# Shaping a minibinder for archaeal ribosomal protein uL24

The target is the archaeal large ribosomal subunit protein uL24: MSSSKKPGKQRKARMLASLKDRANFAKAHASKELRKELKRRSIALRKGDSVKVLRGFHKKFSGKVSGIDRKKSRVFIEGLKLKKSDGTEKPLGMEASTLLVTDVDRSDERRFKALKGK

The starting design is a 72-residue minibinder: GPYEEEMVMEFARYGGEVEYEGKPMNFEEYLDMMIEEEPELARRVLRRLLEYARRNMPEKVEIIERHLAKVQ

Predicted structure:
């Protein structure tokens, strides 16, 4: 039985699903206290948000988000970095799925109002 | 995940220290921390790191093997 679905179309659908996953990359679960305040189970991370690492080699580490690389699906946390032997520094990236948001940066009133409106 | 392997391979290749809350860890200390925090993940990562080191960093093979033995 021939199908209207071609092999190229199936790969394109998988690529589009991967792009959708990347678009949602920077969402992390909110702590119980934050969920009560914001009525949200997950939050799109921004620089300045406070997070705790829940899984992986750096679990229990807590800190503020210092940056987000959406292309590589990485979240960087202040105080977690590699100092190379040549003296240069590289921040160590984490997956958002391993993070818990413990507080949000409230300096952007527009973002904070949008978070509470949901 | 793949990111943990990439991070450890960069540490092995470029040396130095990982800064963790302002406290530095050298390579051996970092491997011990990996094993303490996530022994099953550490085993998988160390096996991959050992394959990489045999081709690219033979001087690191002994230390990686010693740490892998801790999680067998």
């Amino acid at each position: 039985m021939s199908s209207s679905k071609k092999p190229g179309k199936q790969r394109k659908a998988r690529m589009l699903a991967s792009l959708k996953d990347r678009a949602n990359f920077a969402k992390a679960h909110a702590s119980k206290e934050l969920r009560k305040e914001l009525k949200r189970r997950s939050i799109a991370l921004r620089k300045g948000d406070s997070v705790k690492v829940l899984r992986g080699f750096h679990k229990k580490f807590s800190g503020k988000v210092s940056g987000i690389d959406r292309k590589k699906s990485r979240v960087f946390i202040e105080g977690l970095k590699l100092k190379k032997s040549d003296g240069t520094e590289k921040p160590l990236g984490m997956e958002a799925s391993t993070l818990l948001v413990t507080d949000v940066d409230r300096s952007d009133e527009r973002r904070f109002k949008a978070l509470k409106g949901k | 995940g793949p990111y943990e392997e990439e991070m450890v391979m960069e540490f092995a290749r470029y040396g130095g220290e990982v800064e963790y809350e302002g406290k530095p860890m050298n390579f051996e200390e970092y491997l011990d921390m990996m094993i303490e925090e996530e022994p099953e993940l550490a085993r998988r990562v160390l096996r991959r790191l050992l394959e990489y080191a045999r081709r690219n960093m033979p001087e690191k093979v002994e230390i990686i093997e010693r740490h892998l033995a801790k999680v067998q």

The site combines a lysine-rich target strand, Leu80 to Lys84, with loops bearing Phe57, His58 and Leu92. The binder lays its first strand alongside the target strand and gathers its helices around Phe57. Binder residues discussed here are numbered below 50, target residues above.

All structures and outcomes are model predictions, untested by experiment. Each design is compared with the template, the best design so far.

## 1. G15V

Can valine replace the glycine just after the binder's first helix?

Result: The change is predicted to be strongly deleterious. Gly15 only grazes target Leu82 to Ser85, yet with valine the model cannot place the binder reliably. This loop may need a backbone shape that glycine adopts easily.

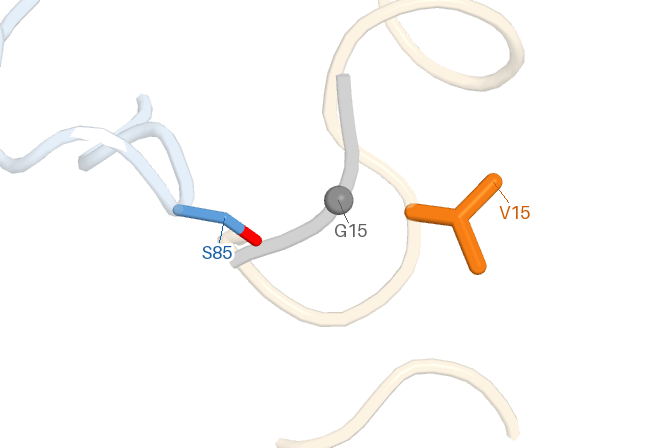
G15V overlaid on the template's pose near target Ser85, with the old side chain gray, the new one orange and target residues blue. The close-ups each come from a single predicted structure, whose polar contacts are dashed; the discussion ignores those that don't recur across predictions.

## 2. Y14H+M34A

What happens with smaller side chains in the first and second helices?

Result: The pair is predicted to be beneficial and becomes the template. His14 keeps tyrosine's packing on target Lys84 and its backbone hydrogen bonds with Ser85. Ala34, like methionine, touches target Phe57, now joined by binder Val8 and Tyr30, while Glu19 gains a salt bridge with target Lys81. Alanine may let the helices close around Phe57, but neither change is tested alone.

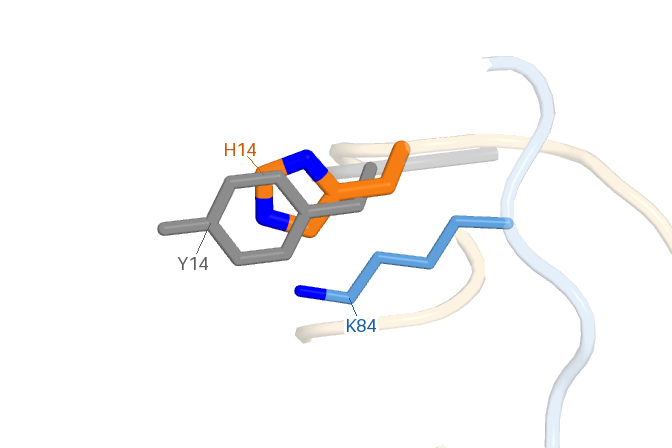
Y14H beside target Lys84.

## 3. E4F+E21V

Do hydrophobic residues suit two positions that face target phenylalanines?

Result: A strongly deleterious effect is predicted. Glu4 in the first helix lies against target Phe57, and loop residue Glu21 against Phe61. The variant has no dependable pose, so contacts cannot tell us which change is responsible.

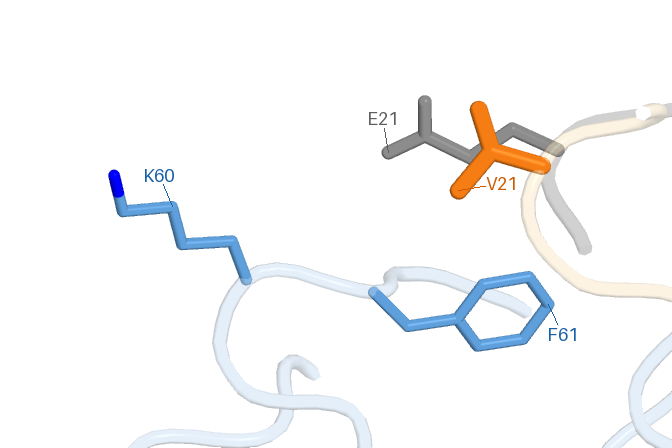
E21V near target Lys60 and Phe61.

## 4. E19N+E37W

How does the binder respond to asparagine in its strand and tryptophan in its second helix?

Result: Together they are predicted to be deleterious. Asn19 loses glutamate's backbone hydrogen bond and salt bridge with target Lys81. Trp37 still rests on target Lys59 and Lys60, but without the hydrogen bond to the former or the salt bridge to the latter. Binder Glu38 also loses its salt bridge to Lys59. Weaker strand pairing and poorer charge matching could both contribute.

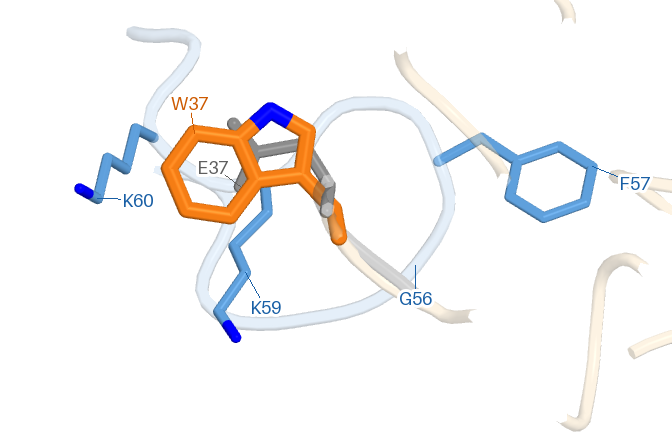
E37W with target Gly56, Phe57, Lys59 and Lys60.

## 5. E21K

What does reversing the charge just after the binder's strand do?

Result: The change is predicted to be neutral, and the template stays. Lysine packs on target Phe61 as glutamate does, suggesting that the side chain's hydrocarbon stem matters more than its charge.

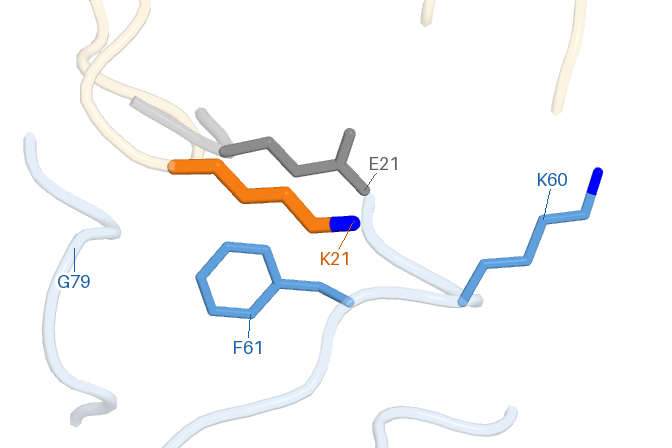
E21K near target Lys60, Phe61 and Gly79.

## 6. E17D+M33Q

What about a shorter acid in the strand and a polar residue in the second helix?

Result: This design is predicted to be strongly deleterious, and its placement is uncertain. In the template, Glu17 pairs through its backbone with target Lys83, and Met33 packs on Phe57. Aspartate generally favors strands less, and glutamine offers a poorer hydrophobic surface, so either could be responsible.

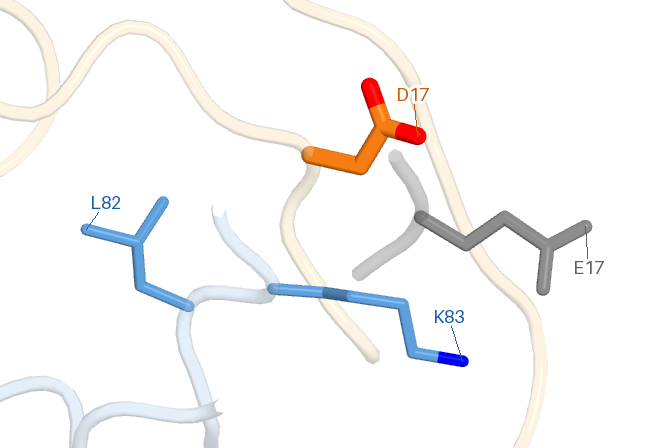
E17D beside target Leu82 and Lys83.

## 7. Y3Q+Y20M

What follows when flexible side chains replace tyrosines in the first helix and the strand?

Result: The prediction is beneficial, and both changes enter the template. Tyr3 spreads over target Arg74 and Gly93 to Glu95 and hydrogen-bonds to the Ser73 backbone; Gln3 instead touches Glu95 and bonds to its backbone. Met20 keeps the packing on target His58, Phe61 and Leu80. Binder Glu21 gains a backbone hydrogen bond with target Gly79, though Glu19 loses its Lys81 salt bridge. Extended strand pairing may help, but the credit cannot be divided.

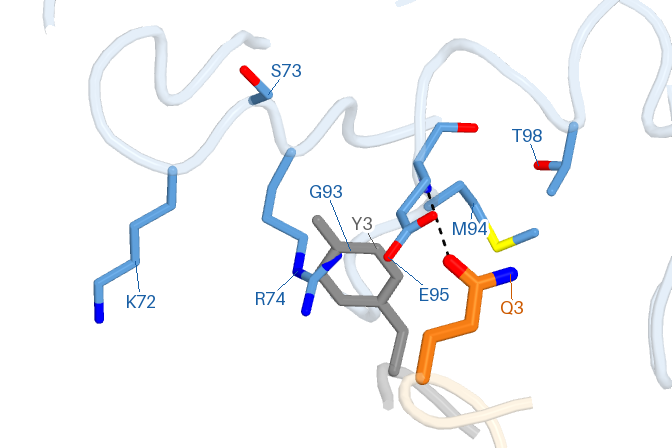
Y3Q among target Lys72, Ser73, Arg74, Gly93, Met94, Glu95 and Thr98.

## 8. G15E+E38I

Can one binder loop take on an acid while another gives one up?

Result: The combination is predicted to be strongly deleterious. Glu15 forms backbone hydrogen bonds with target Ser85, but binder His14 loses its own, again suggesting a loop sensitive to losing glycine. Ile38 keeps the packing on target Gly56 and Phe57 but cannot make glutamate's salt bridge with Lys59.

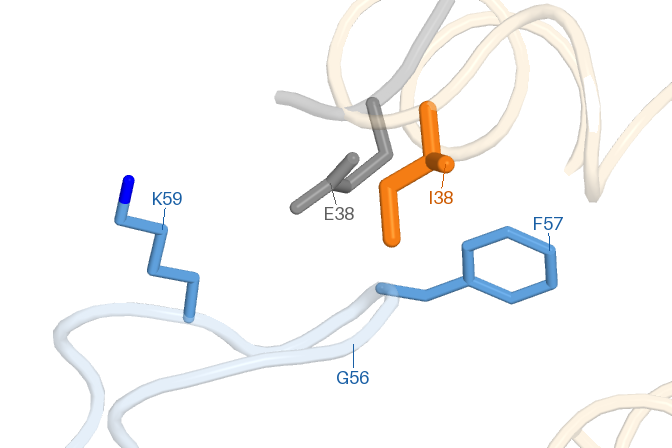
E38I beside target Gly56, Phe57 and Lys59.

## 9. Y30H+E38F

How do different aromatic rings fare around target Phe57?

Result: They are predicted to be strongly deleterious, and no credible pose emerges. Tyr30, in the second helix, packs on target Phe57 and His58 and hydrogen-bonds to the latter. Histidine may not reach as far, and Phe38 cannot pair with the charge of target Lys59.

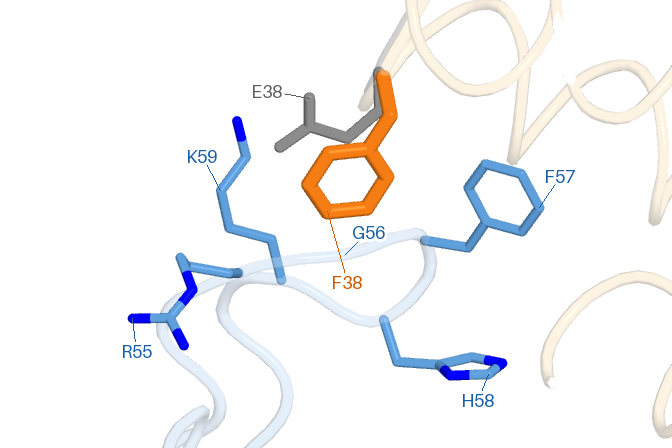
E38F overlaid on the template's pose, facing target Arg55 to Lys59.

## 10. E17D+E38V

What if aspartate at binder position 17 is paired with valine at 38?

Result: The predicted effect is strongly deleterious, with the binder's position unresolved. Valine removes the charge facing target Lys59, while aspartate may disturb backbone pairing with Lys83. Neither is isolated.

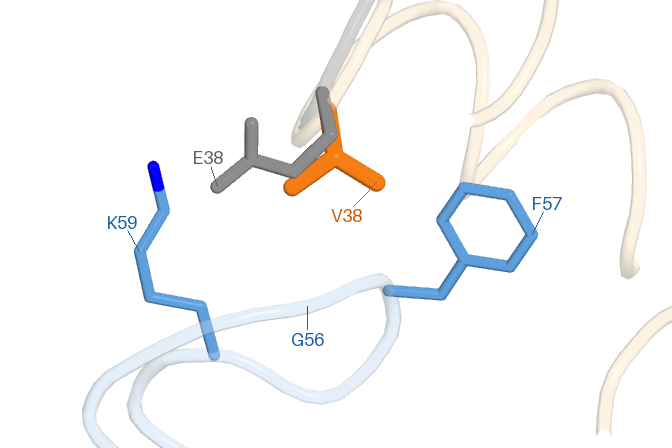
E38V overlaid on the template's pose near target Gly56, Phe57 and Lys59.

## 11. E19D+M33V

Can shorter side chains serve if they keep their acidic and hydrophobic characters?

Result: Shortening both is predicted to be strongly deleterious and leaves no trustworthy pose. Glu19 lies along target Lys81 and forms a salt bridge with Lys83, while Met33 reaches Phe57. The replacements may lack reach, and each is less suited to its strand or helix.

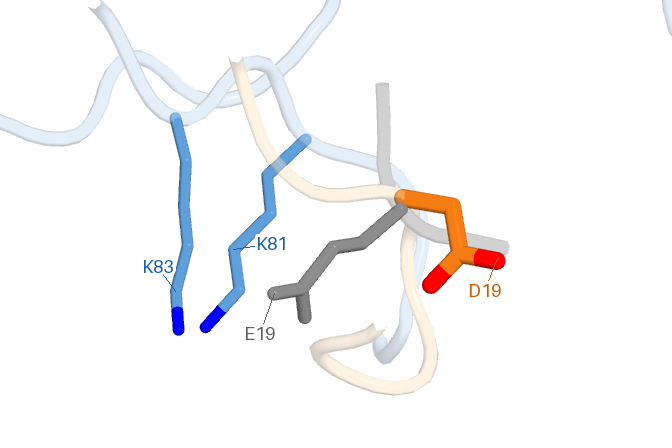
E19D overlaid on the template's pose beside target Lys81 and Lys83.

## 12. Y30F+E37D

What happens when the second helix loses a hydroxyl and a methylene group?

Result: The pair is predicted to be strongly deleterious. Phe30 still packs on target Phe57 and His58 but loses tyrosine's hydrogen bond to His58. Asp37 makes no persistent target contact, whereas glutamate bonds with Lys59. These polar links may position the helix.

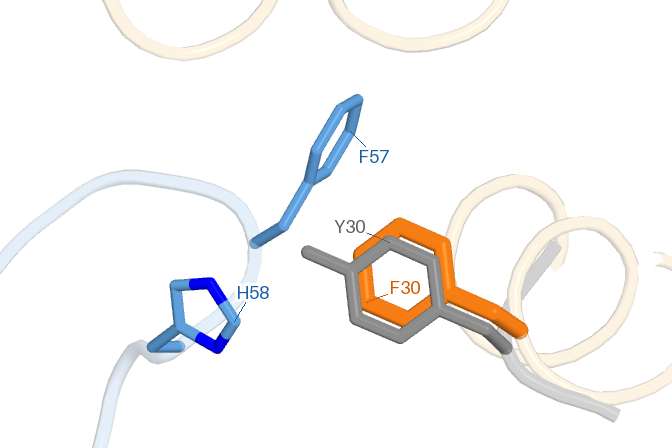
Y30F against target Phe57 and His58.

## 13. V18Y

How does a large aromatic residue do in the binder's strand?

Result: Tyrosine is predicted to be deleterious. Val18 packs on target Leu92; Tyr18 keeps that contact, adds Leu80 and His58, and hydrogen-bonds to His58. The contacts do not explain the decline, though crowding is possible.

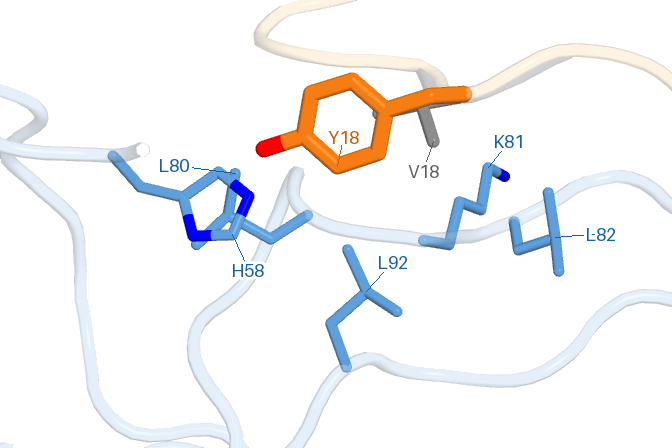
V18Y among target His58, Leu80, Lys81, Leu82 and Leu92.

## 14. E4Q+E19Q

What if two binder glutamates lose their charge but keep their length?

Result: The pair is predicted to be neutral and is not carried forward. Gln4 still touches target Phe57. Gln19 loses its contact and salt bridge with target Lys83 but keeps its packing and backbone bond with Lys81. Considering the asparagine and aspartate designs, length and strand pairing may matter more than charge at position 19.

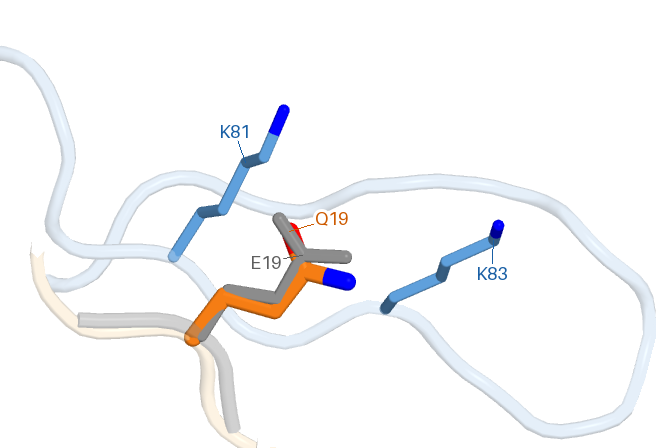
E19Q beside target Lys81 and Lys83.

## 15. E4K+V18A

How does a positive charge in the first helix combine with alanine in the strand?

Result: The model predicts a strongly deleterious effect and finds no convincing pose. Alanine may leave a gap where Val18 meets target Leu92. Lys4, replacing a glutamate beside target Phe57, brings positive charge to an already basic site. Either could contribute.

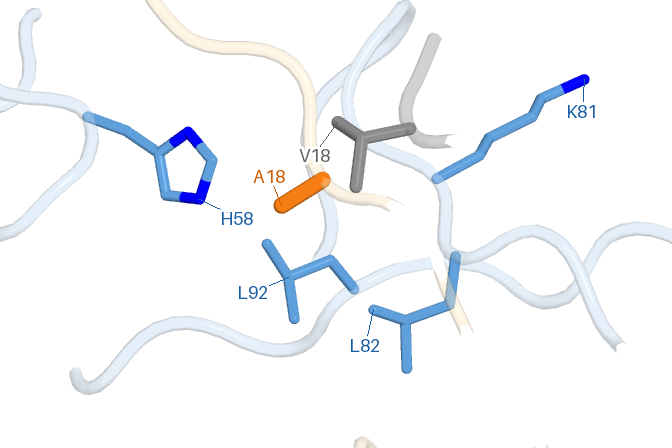
V18A near target His58, Lys81, Leu82 and Leu92.

## 16. M7N

Can a small polar residue replace the first helix's methionine at the interface?

Result: Asparagine is predicted to be beneficial and joins the template. Met7 packs on target His58 and Leu92; Asn7 gives up His58, keeps Leu92 and hydrogen-bonds to the Gly93 backbone. Binder Pro2 now touches target Glu95, and Gln3 reaches Arg74 and Gly93, although its side-chain bond to the Glu95 backbone is lost. Asparagine's new bond plausibly seats this end of the helix.

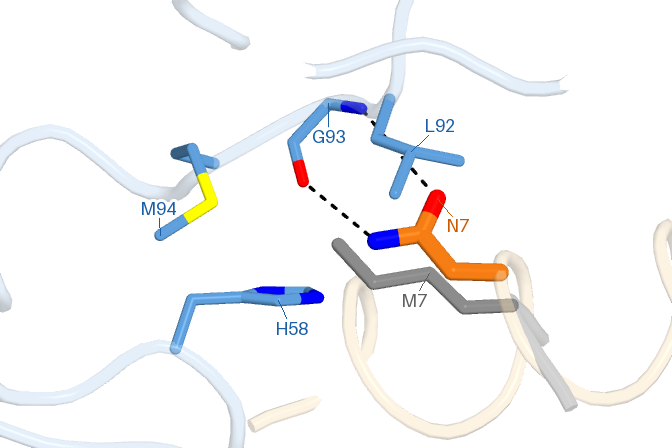
M7N with target His58, Leu92, Gly93 and Met94.

## What this target wants

The best design carries Y3Q+M7N+Y14H+Y20M+M34A and is predicted to be a large improvement on the start, with a confidently modelled interface: GPQEEENVMEFARHGGEVEMEGKPMNFEEYLDMAIEEEPELARRVLRRLLEYARRNMPEKVEIIERHLAKVQ

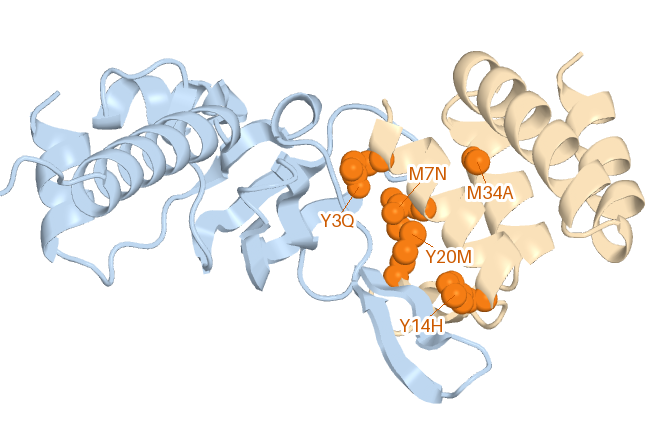
The final complex, with the target pale blue, the binder pale orange and side chains that differ from the start as orange spheres.

The predictions favor a binder strand paired through positions 17, 19 and 21 with target Lys83, Lys81 and Gly79. Glutamate suits 17, glutamate or glutamine 19, and glutamate or lysine 21. Between them, compact Val18 meets target Leu92, and hydrophobic Met20 meets Phe61 and Leu80. His14 and Gly16 hold target Ser85, with glycine preferred at 15.

Around target Phe57, they favor a hydrophobic cradle of binder Val8, Met33, Ala34, Leu41, Ala42 and Val45. Polar partners border it: Tyr30 for target His58, Glu37 and Glu38 for Lys59, and Asn7 for the Gly93 backbone.

The clearest changes to avoid are valine at binder position 15 and tyrosine at 18. Paired changes also caution against shortening residues 17 to 19 or 33, removing the hydroxyl at 30, and replacing the glutamates at 37 and 38.